Client: A tryptophan sits on one of the helices at this site, and I want to know what a binder should put around it. The protein is a bacterial one containing a restriction system Mrr-like N-terminal domain.

Target sequence: MTIPDYQTFMLPFLRILGDEKEHTLKEIYEKLANLFELTDEEREELLPSGPIKYKNRISWAQTYLKKAGLLESAGRGKFYITQRGIDVLNEHPDKIDVNYLERYKEFQEFHGTDNSSSQNEDDYSLPRSIETNLSPEENLYKSYQDVRKGLI

My starting design, an 80-residue minibinder: NYLKEFIKAIDSDDDDKIEYYADKLLDIAFNKKKRKKFFKKYGDEEIIEKILEYAKENEDSNIYGIAYAIFVALQKALNQ

Predicted complex (target, then binder):
């Protein structure tokens, strides 16, 4: 019994937006929970930091897709796929993950791998994931806890 | 500062401003060199409680994951 990691949600998330209509995160939560056949227990599972685990991971998938320019806000909690996102779907990729998103300059600037950002690299350092399947918030929380345990 | 504007946006229930300032705070929260200085200077326990309450009550918000990251960054910066 395993809730998918946040990167696994990225491609199915974008596919739902493929109808080029406005969507809400509430709608996406339900569609993805059904697609991955999440049990009642999985839908209720919390992260140690407090949020509902599957919702947290889907929310991070949304955030990363937005930072890469594959979707954008329509206001009032609604969002839609961009032309860049449509082009991605038309390429029929096997998956969308952080490595895939690094092809976009906007995502590189967010993630700290921008080839043209030498003037800013000294002040910006995105923590590398200890486990690639954890969302950014999960990694931040886990790294804090692991340091505390190691000192004891 | 962005943290004050984020709280104002929450208080006014302005979803577009909430998303805008959450995005700005996310960039700070992910900058290891700036994170502690910023959140220690501008954060306090009342702000932490307000952000956590917002996140708990707004699971459908586009900033659900971001809100919890800001919360964790604040806790780390103000802890000890």
């Amino acid at each position: 019994m395993t809730i998918p990691d946040y990167q696994t949600f990225m491609l199915p998330f974008l596919r739902i937006l493929g109808d080029e209509k406005e969507h809400t995160l509430k709608e996406i939560y339900e569609k993805l929970a059904n697609l991955f056949e999440l049990t009642d227990e999985e839908r209720e599972e919390l992260l140690p930091s407090g949020p509902i685990k599957y919702k947290n991971r889907i929310s991070w998938a949304q955030t990363y897709l937005k930072k890469a320019g594959l979707l954008e806000s329509a206001g009032r909690g609604k969002f839609y796929i961009t032309q860049r996102g449509i082009d991605v779907l038309n390429e029929h990729p096997d998956k969308i993950d952080v490595n895939y998103l690094e092809r976009y300059k906007e995502f590189q600037e967010f993630h700290g791998t921008d080839n043209s950002s030498s003037q800013n690299e000294d002040d910006y350092s995105l923590p590398r994931s200890i486990e690639t399947n954890l969302s950014p918030e999960e990694n931040l929380y886990k790294s804090y806890q692991d340091v505390r345990k190691g000192l004891i | 500062n962005y943290l004050k504007e984020f709280i104002k946006a929450i208080d006014s229930d302005d979803d577009d401003k909430i998303e805008y300032y959450a995005d700005k705070l996310l960039d700070i929260a992910f900058n290891k060199k700036k994170r502690k200085k910023f959140f220690k200077k501008y954060g306090d326990e009342e702000i932490i409680e307000k952000i956590l309450e917002y996140a708990k009550e707004n699971e459908d918000s586009n900033i659900y994951g971001i809100a919890y990251a800001i919360f964790v960054a604040l806790q780390k910066a103000l802890n000890q």

Consultant: Every structure and binding outcome here comes from computation rather than experiment. That tryptophan is the target's Trp60. The binder approaches it with its second and fifth helices, while the loop before the fifth reaches toward the target's Tyr29 and Phe79. We compare each mutant with the parent, meaning the best design so far.

Client: If Phe30 to Lys and Ala69 to Pro were the only differences from the parent, would binding remain the same?

Consultant: No, it is predicted to fall sharply. The binder's Phe30, in the second helix, lies against the target's Trp60, Phe110, Leu126 and Pro136, and its Ala69, in the fifth, meets Trp60 and Glu137. The mutant has no reliable placement. Lysine brings charge to a greasy patch and proline disrupts helices, so either could be responsible.

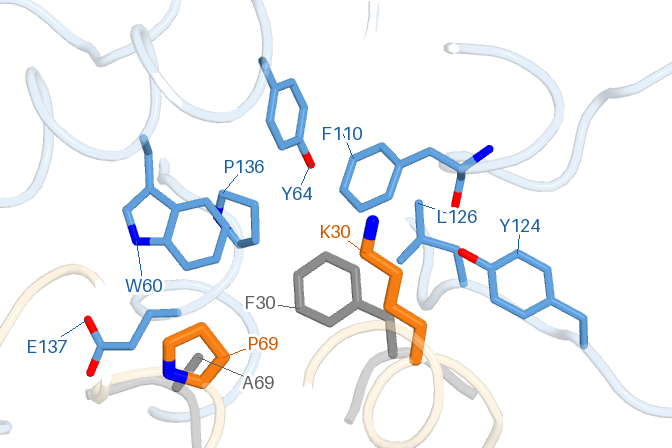
Phe30 to Lys and Ala69 to Pro, laid onto the parent's pose near the target's Trp60, Phe110 and Pro136, with old side chains gray, new ones orange and target residues blue. These views use one predicted model apiece and draw its polar contacts as dashes; the description keeps to bonds found in a majority of the models.

Client: Which better describes the mutant with Glu19 to Asp and Leu26 to Val: a stronger binder than the parent, or a weaker one?

Consultant: A much weaker one, by prediction. Both edits shorten side chains in the second helix. Asp19 loses the salt bridge that Glu19 makes with the target's Lys66. Val26 keeps the target's Phe110 but trades Trp60 for Lys67, and the binder shifts. Lost reach is a plausible cause, though I cannot separate the edits.

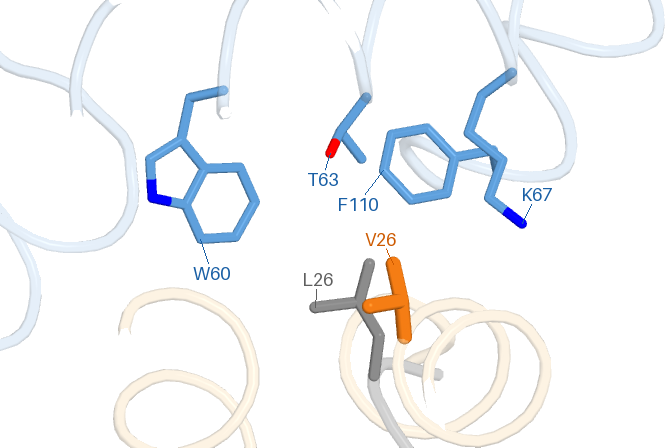
Leu26 to Val beside the target's Trp60, Thr63, Lys67 and Phe110.

Client: Does Ala73 to Ser make this a weaker binder?

Consultant: Yes, far weaker in the prediction. Ala73, in the fifth helix, only grazes the target's Leu140, and serine makes no lasting contact. The binder moves, and its loop leaves the target's Tyr29 and Lys26. Serine is more polar and less suited to helices, but the local contacts don't explain so large a loss.

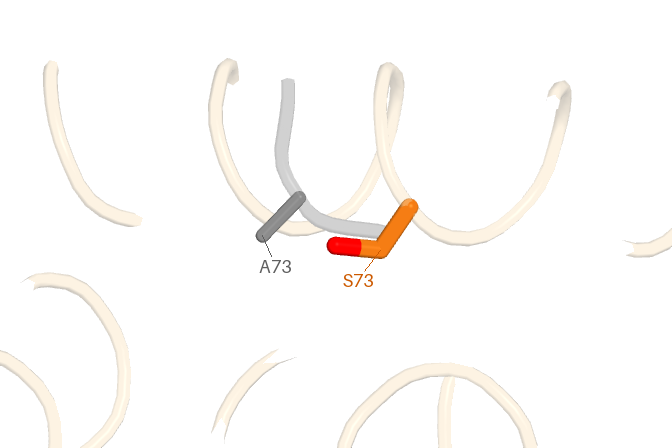
Ala73 to Ser, with the old binder laid onto the new pose and no target residue close enough to draw.

Client: Would you expect Asn62 to Arg to help the binder engage the target?

Consultant: No, I expect it to hinder engagement badly. The loop residue Asn62 hydrogen-bonds to the target's Gln62 and the backbone of Gly77, and rests against Phe79. Arginine instead lies against the target's Leu25 and Ser59, and the neighboring loop contacts come apart. The niche seems sized for a short polar side chain.

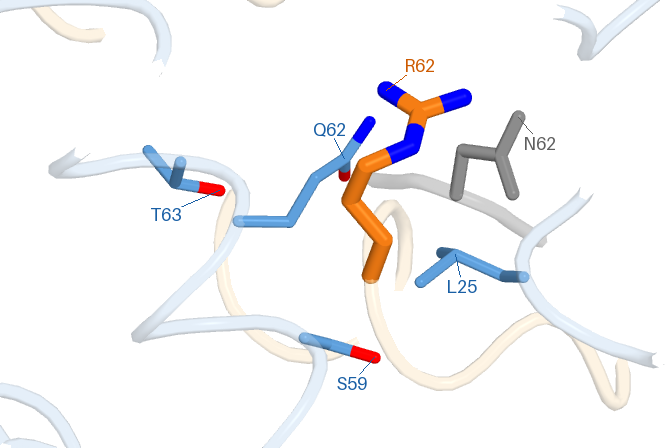
Asn62 to Arg near the target's Leu25, Ser59 and Gln62, with the old binder laid onto the new pose.

Client: With Asn31 to Ile as the only change, would binding stay the same?

Consultant: No, predicted binding drops steeply. Asn31, in the loop after the second helix, has no persistent target contact, yet the mutant cannot be placed with confidence. Contacts don't explain this. Perhaps a branched, greasy side chain disfavors the turn the binder makes there.

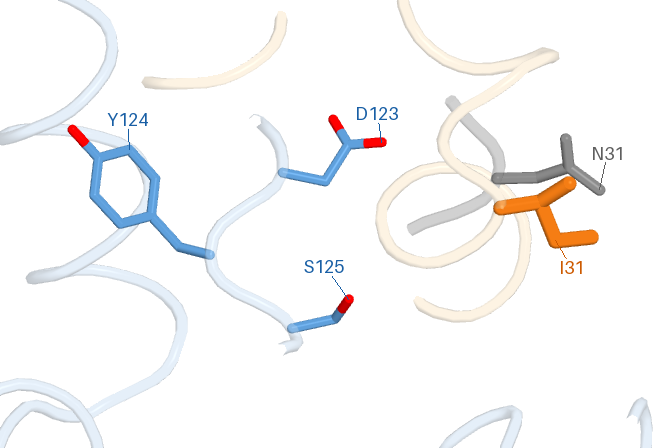
Asn31 to Ile near the target's Asp123, Tyr124 and Ser125.

Client: Is the Leu26 to Arg mutant stronger or weaker than the parent?

Consultant: It is modelled as far weaker. Leucine nestles against the target's Trp60 and Phe110, while arginine leaves no dependable arrangement of the complex. A long, positive side chain probably suits neither those rings nor the target's nearby Lys67.

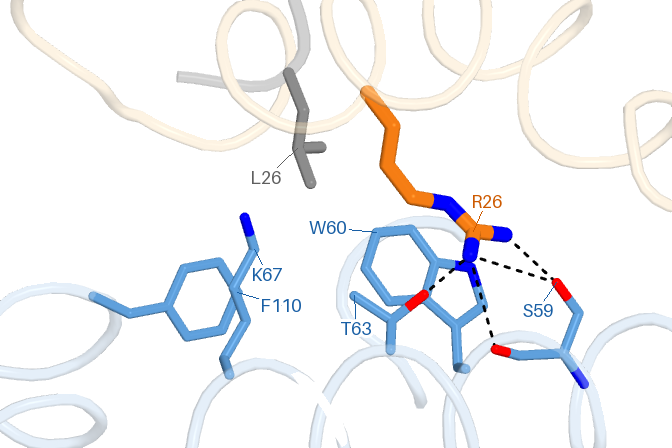
Leu26 to Arg among the target's Trp60, Lys67 and Phe110.

Client: Does Gly65 to Leu weaken binding?

Consultant: Yes, greatly, according to the prediction. Gly65, in the fifth helix, lies close enough for its backbone to hydrogen-bond to the target's Ser59. Leucine touches the target's Trp60 and Leu140 instead, but the binder shifts, pulling its Leu26 off Trp60 and its Asn62 off Gly77 and Phe79. Glycine's lack of a side chain probably permits the close fit.

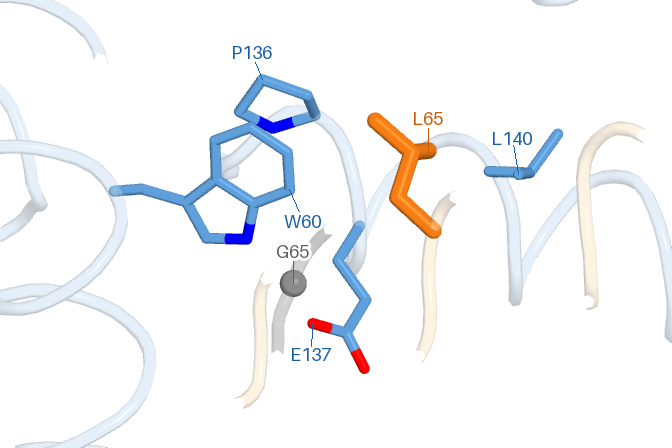
Gly65 to Leu near the target's Trp60 and Leu140, with the old binder laid onto the new pose.

Client: Should Glu19 to Leu help engagement?

Consultant: No, it is expected to hinder it severely. Leucine cannot replace the glutamate's salt bridge to the target's Lys66, and no trustworthy pose emerges. Together with the aspartate mutant, this suggests that both charge and length matter here, although that mutant carries a second edit.

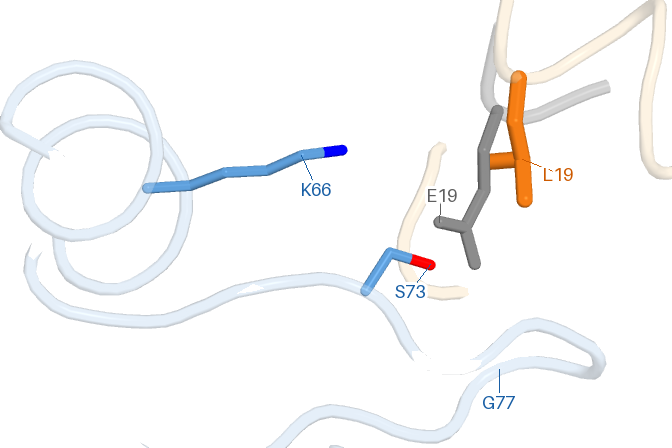
Glu19 to Leu near the target's Lys66, Ser73 and Gly77.

Client: If I make Asp23 to Trp and Tyr64 to Ile together, does binding hold level?

Consultant: No, the computed loss is large. The binder's Asp23, in the second helix, pairs with the target's Lys67. Its Tyr64, in the fifth, lies along Pro51, Lys55, Asn56 and Ser59 and hydrogen-bonds to the backbone of Ile52. The edits remove the charge and the hydroxyl, and the mutant's position is uncertain. This pair alone cannot apportion blame.

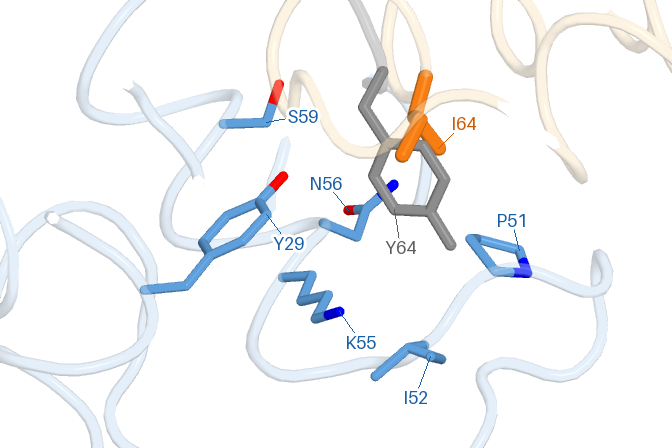
Tyr64 to Ile near the target's Pro51, Ile52 and Asn56, with the mutant laid onto the parent's pose.

Client: Which describes Glu59 to Asp, stronger or weaker?

Consultant: Much weaker, as modelled. The loop residue Glu59 forms a salt bridge with the target's Lys55, and its backbone hydrogen-bonds to Tyr29. Aspartate sustains neither, the binder shifts, and its Asp60 and Asn62 lose contacts too. The charge is unchanged, so the shorter reach is the likely problem.

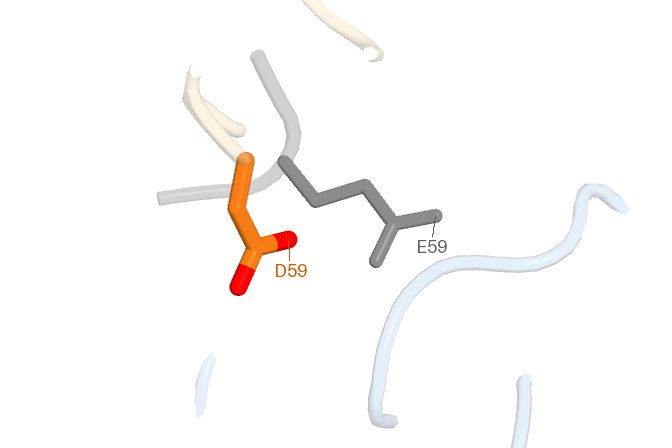
Glu59 to Asp, with the old binder laid onto the new pose and no target residue close enough to draw.

Client: Does Asn31 to Ser make a weaker binder?

Consultant: No, predicted binding is about the same, so the parent stays. Serine merely brushes the target's Asp114, where asparagine has no regular partner. Given the isoleucine result, this loop position seems to prefer something small and polar, perhaps for the binder's own shape.

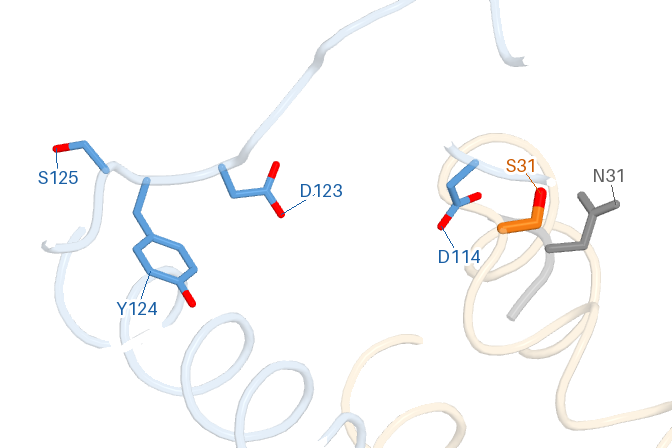
Asn31 to Ser near the target's Asp114, Asp123 and Tyr124.

Client: Would you expect Tyr64 to Thr to help?

Consultant: No, I expect it to hurt considerably. Threonine just skims the target's Ser59, giving up the tyrosine's broad contact and its bond to Ile52, and the binder's Tyr68 loses the target's Gly50. A hydroxyl on so short a side chain apparently cannot substitute.

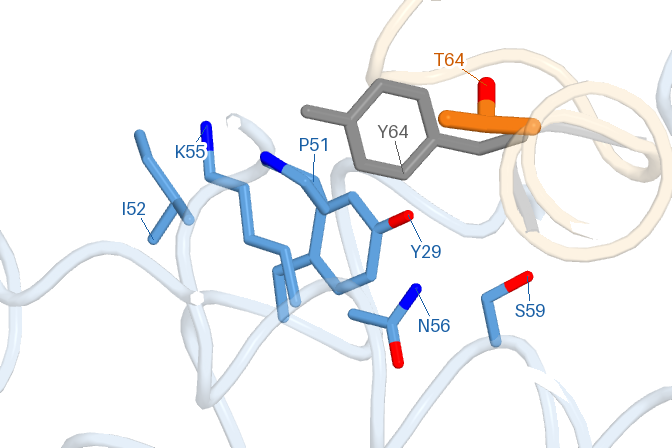
Tyr64 to Thr near the target's Pro51, Ile52 and Ser59.

Client: If Phe30 to Met were the only difference, would binding remain the same?

Consultant: No, it is predicted to increase, and this mutant becomes the parent. Methionine keeps the target's Phe110 and Pro136 but gives up Trp60 and Leu126, while the binder's Arg35, in the third helix, gains contact with Leu140. A flexible hydrophobic side chain may let the surfaces settle together better than a rigid ring does.

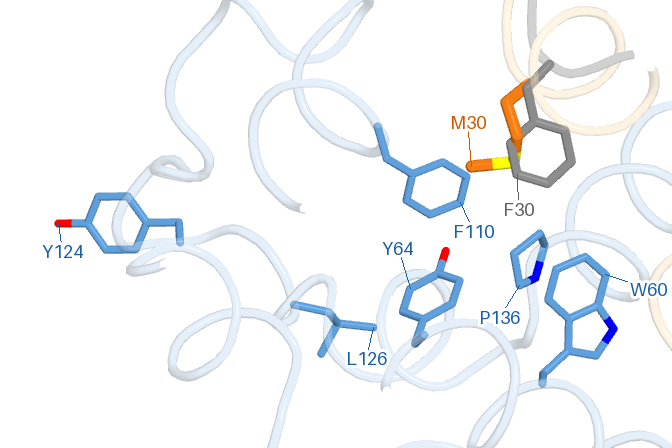
Phe30 to Met among the target's Trp60, Phe110, Leu126 and Pro136.

Client: On this parent, is Tyr64 to Ile by itself stronger or weaker?

Consultant: Far weaker, the prediction says. Isoleucine makes only glancing contact with the target's Tyr29 and Ser59, losing Pro51, Lys55, Asn56 and the bond to Ile52. The binder's Asn62 also lets go of the target's Gln62. Neither a short polar nor a branched greasy replacement serves, so the tyrosine's long ring and terminal hydroxyl probably work together.

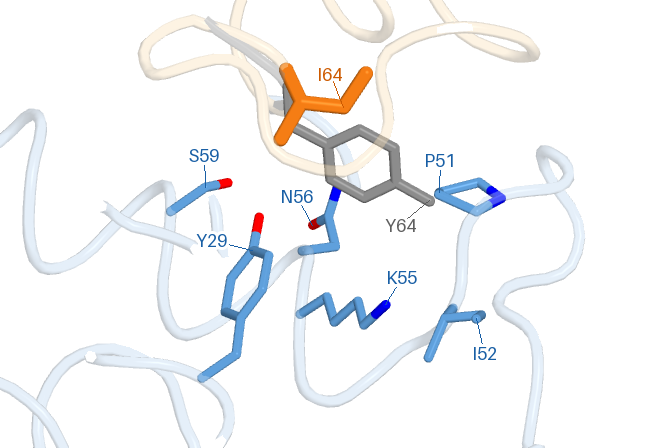
Tyr64 to Ile near the target's Tyr29, Pro51, Ile52 and Ser59.

Client: Does Glu59 to Gln weaken binding?

Consultant: No, computed binding is essentially unchanged, and the parent keeps its glutamate. Glutamine retains the backbone bond to the target's Tyr29 and replaces the Lys55 salt bridge with a hydrogen bond. Set beside aspartate, it suggests that length matters more than charge here.

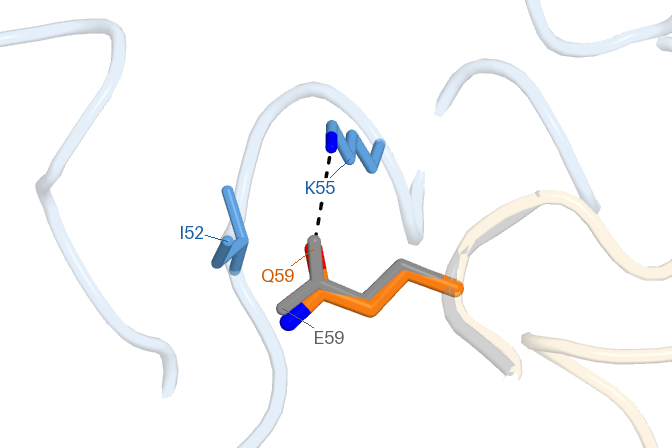
Glu59 to Gln beside the target's Ile52 and Lys55.

Client: Would you expect Ala69 to Leu with Lys76 to Val to help engagement?

Consultant: Yes, the pair is predicted to help, and both edits are kept. In the fifth helix, Leu69 retains the target's Trp60 and Glu137 and adds Pro136. Val76 gives up the lysine's hydrogen bond to the target's Ser143, keeps Tyr144 and adds Leu140. The backbone of the binder's Gln80 also gains a bond to Tyr144. Fuller hydrophobic contact is a reasonable explanation, but neither edit can be credited alone.

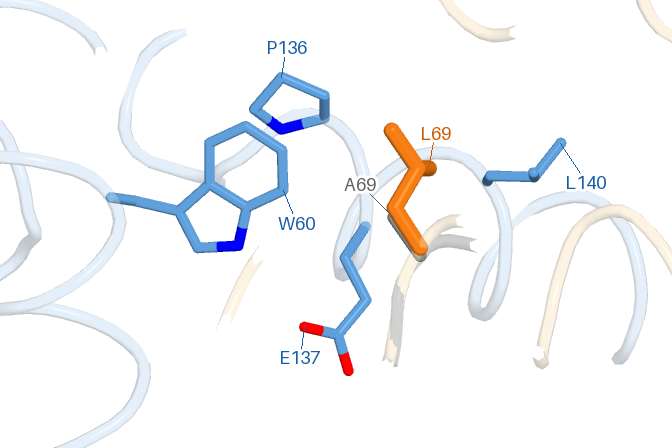
Ala69 to Leu among the target's Trp60, Pro136, Glu137 and Leu140.

Client: Which design is best overall?

Consultant: The one carrying Phe30 to Met, Ala69 to Leu and Lys76 to Val. It is predicted to bind far better than the start, with a confidently modelled interface.

Final sequence: NYLKEFIKAIDSDDDDKIEYYADKLLDIAMNKKKRKKFFKKYGDEEIIEKILEYAKENEDSNIYGIAYLIFVALQVALNQ

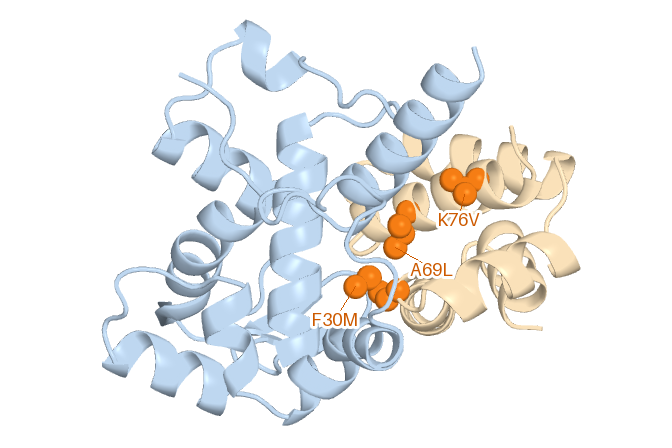
The whole final complex, with the target pale blue, the binder pale orange and the side chains that differ from the start as orange spheres.

Client: What does this target want from a binder?

Consultant: The predictions favor a hydrophobic center, with the binder's Leu26, Met30 and Leu69 covering the target's Trp60, Phe110 and Pro136, and its Val72 and Val76 continuing along Leu140. They favor tyrosine at binder position 64, glycine at 65 for a close approach, a short hydrogen-bonding asparagine at 62, and the reach of glutamate or glutamine at 59.

At the rim, the binder's Asp23 and Asp27 pair with the target's Lys67, though neither is tested alone. Its Glu19 also looks worth keeping, even though the Lys66 salt bridge is not a feature of the final model.

The predictions argue against positive charge in the greasy center, bulk at binder positions 62 and 65, and shorter side chains at 59 and 64. Even positions with little target contact need care: they favor keeping alanine at 73 and a small polar residue at 31.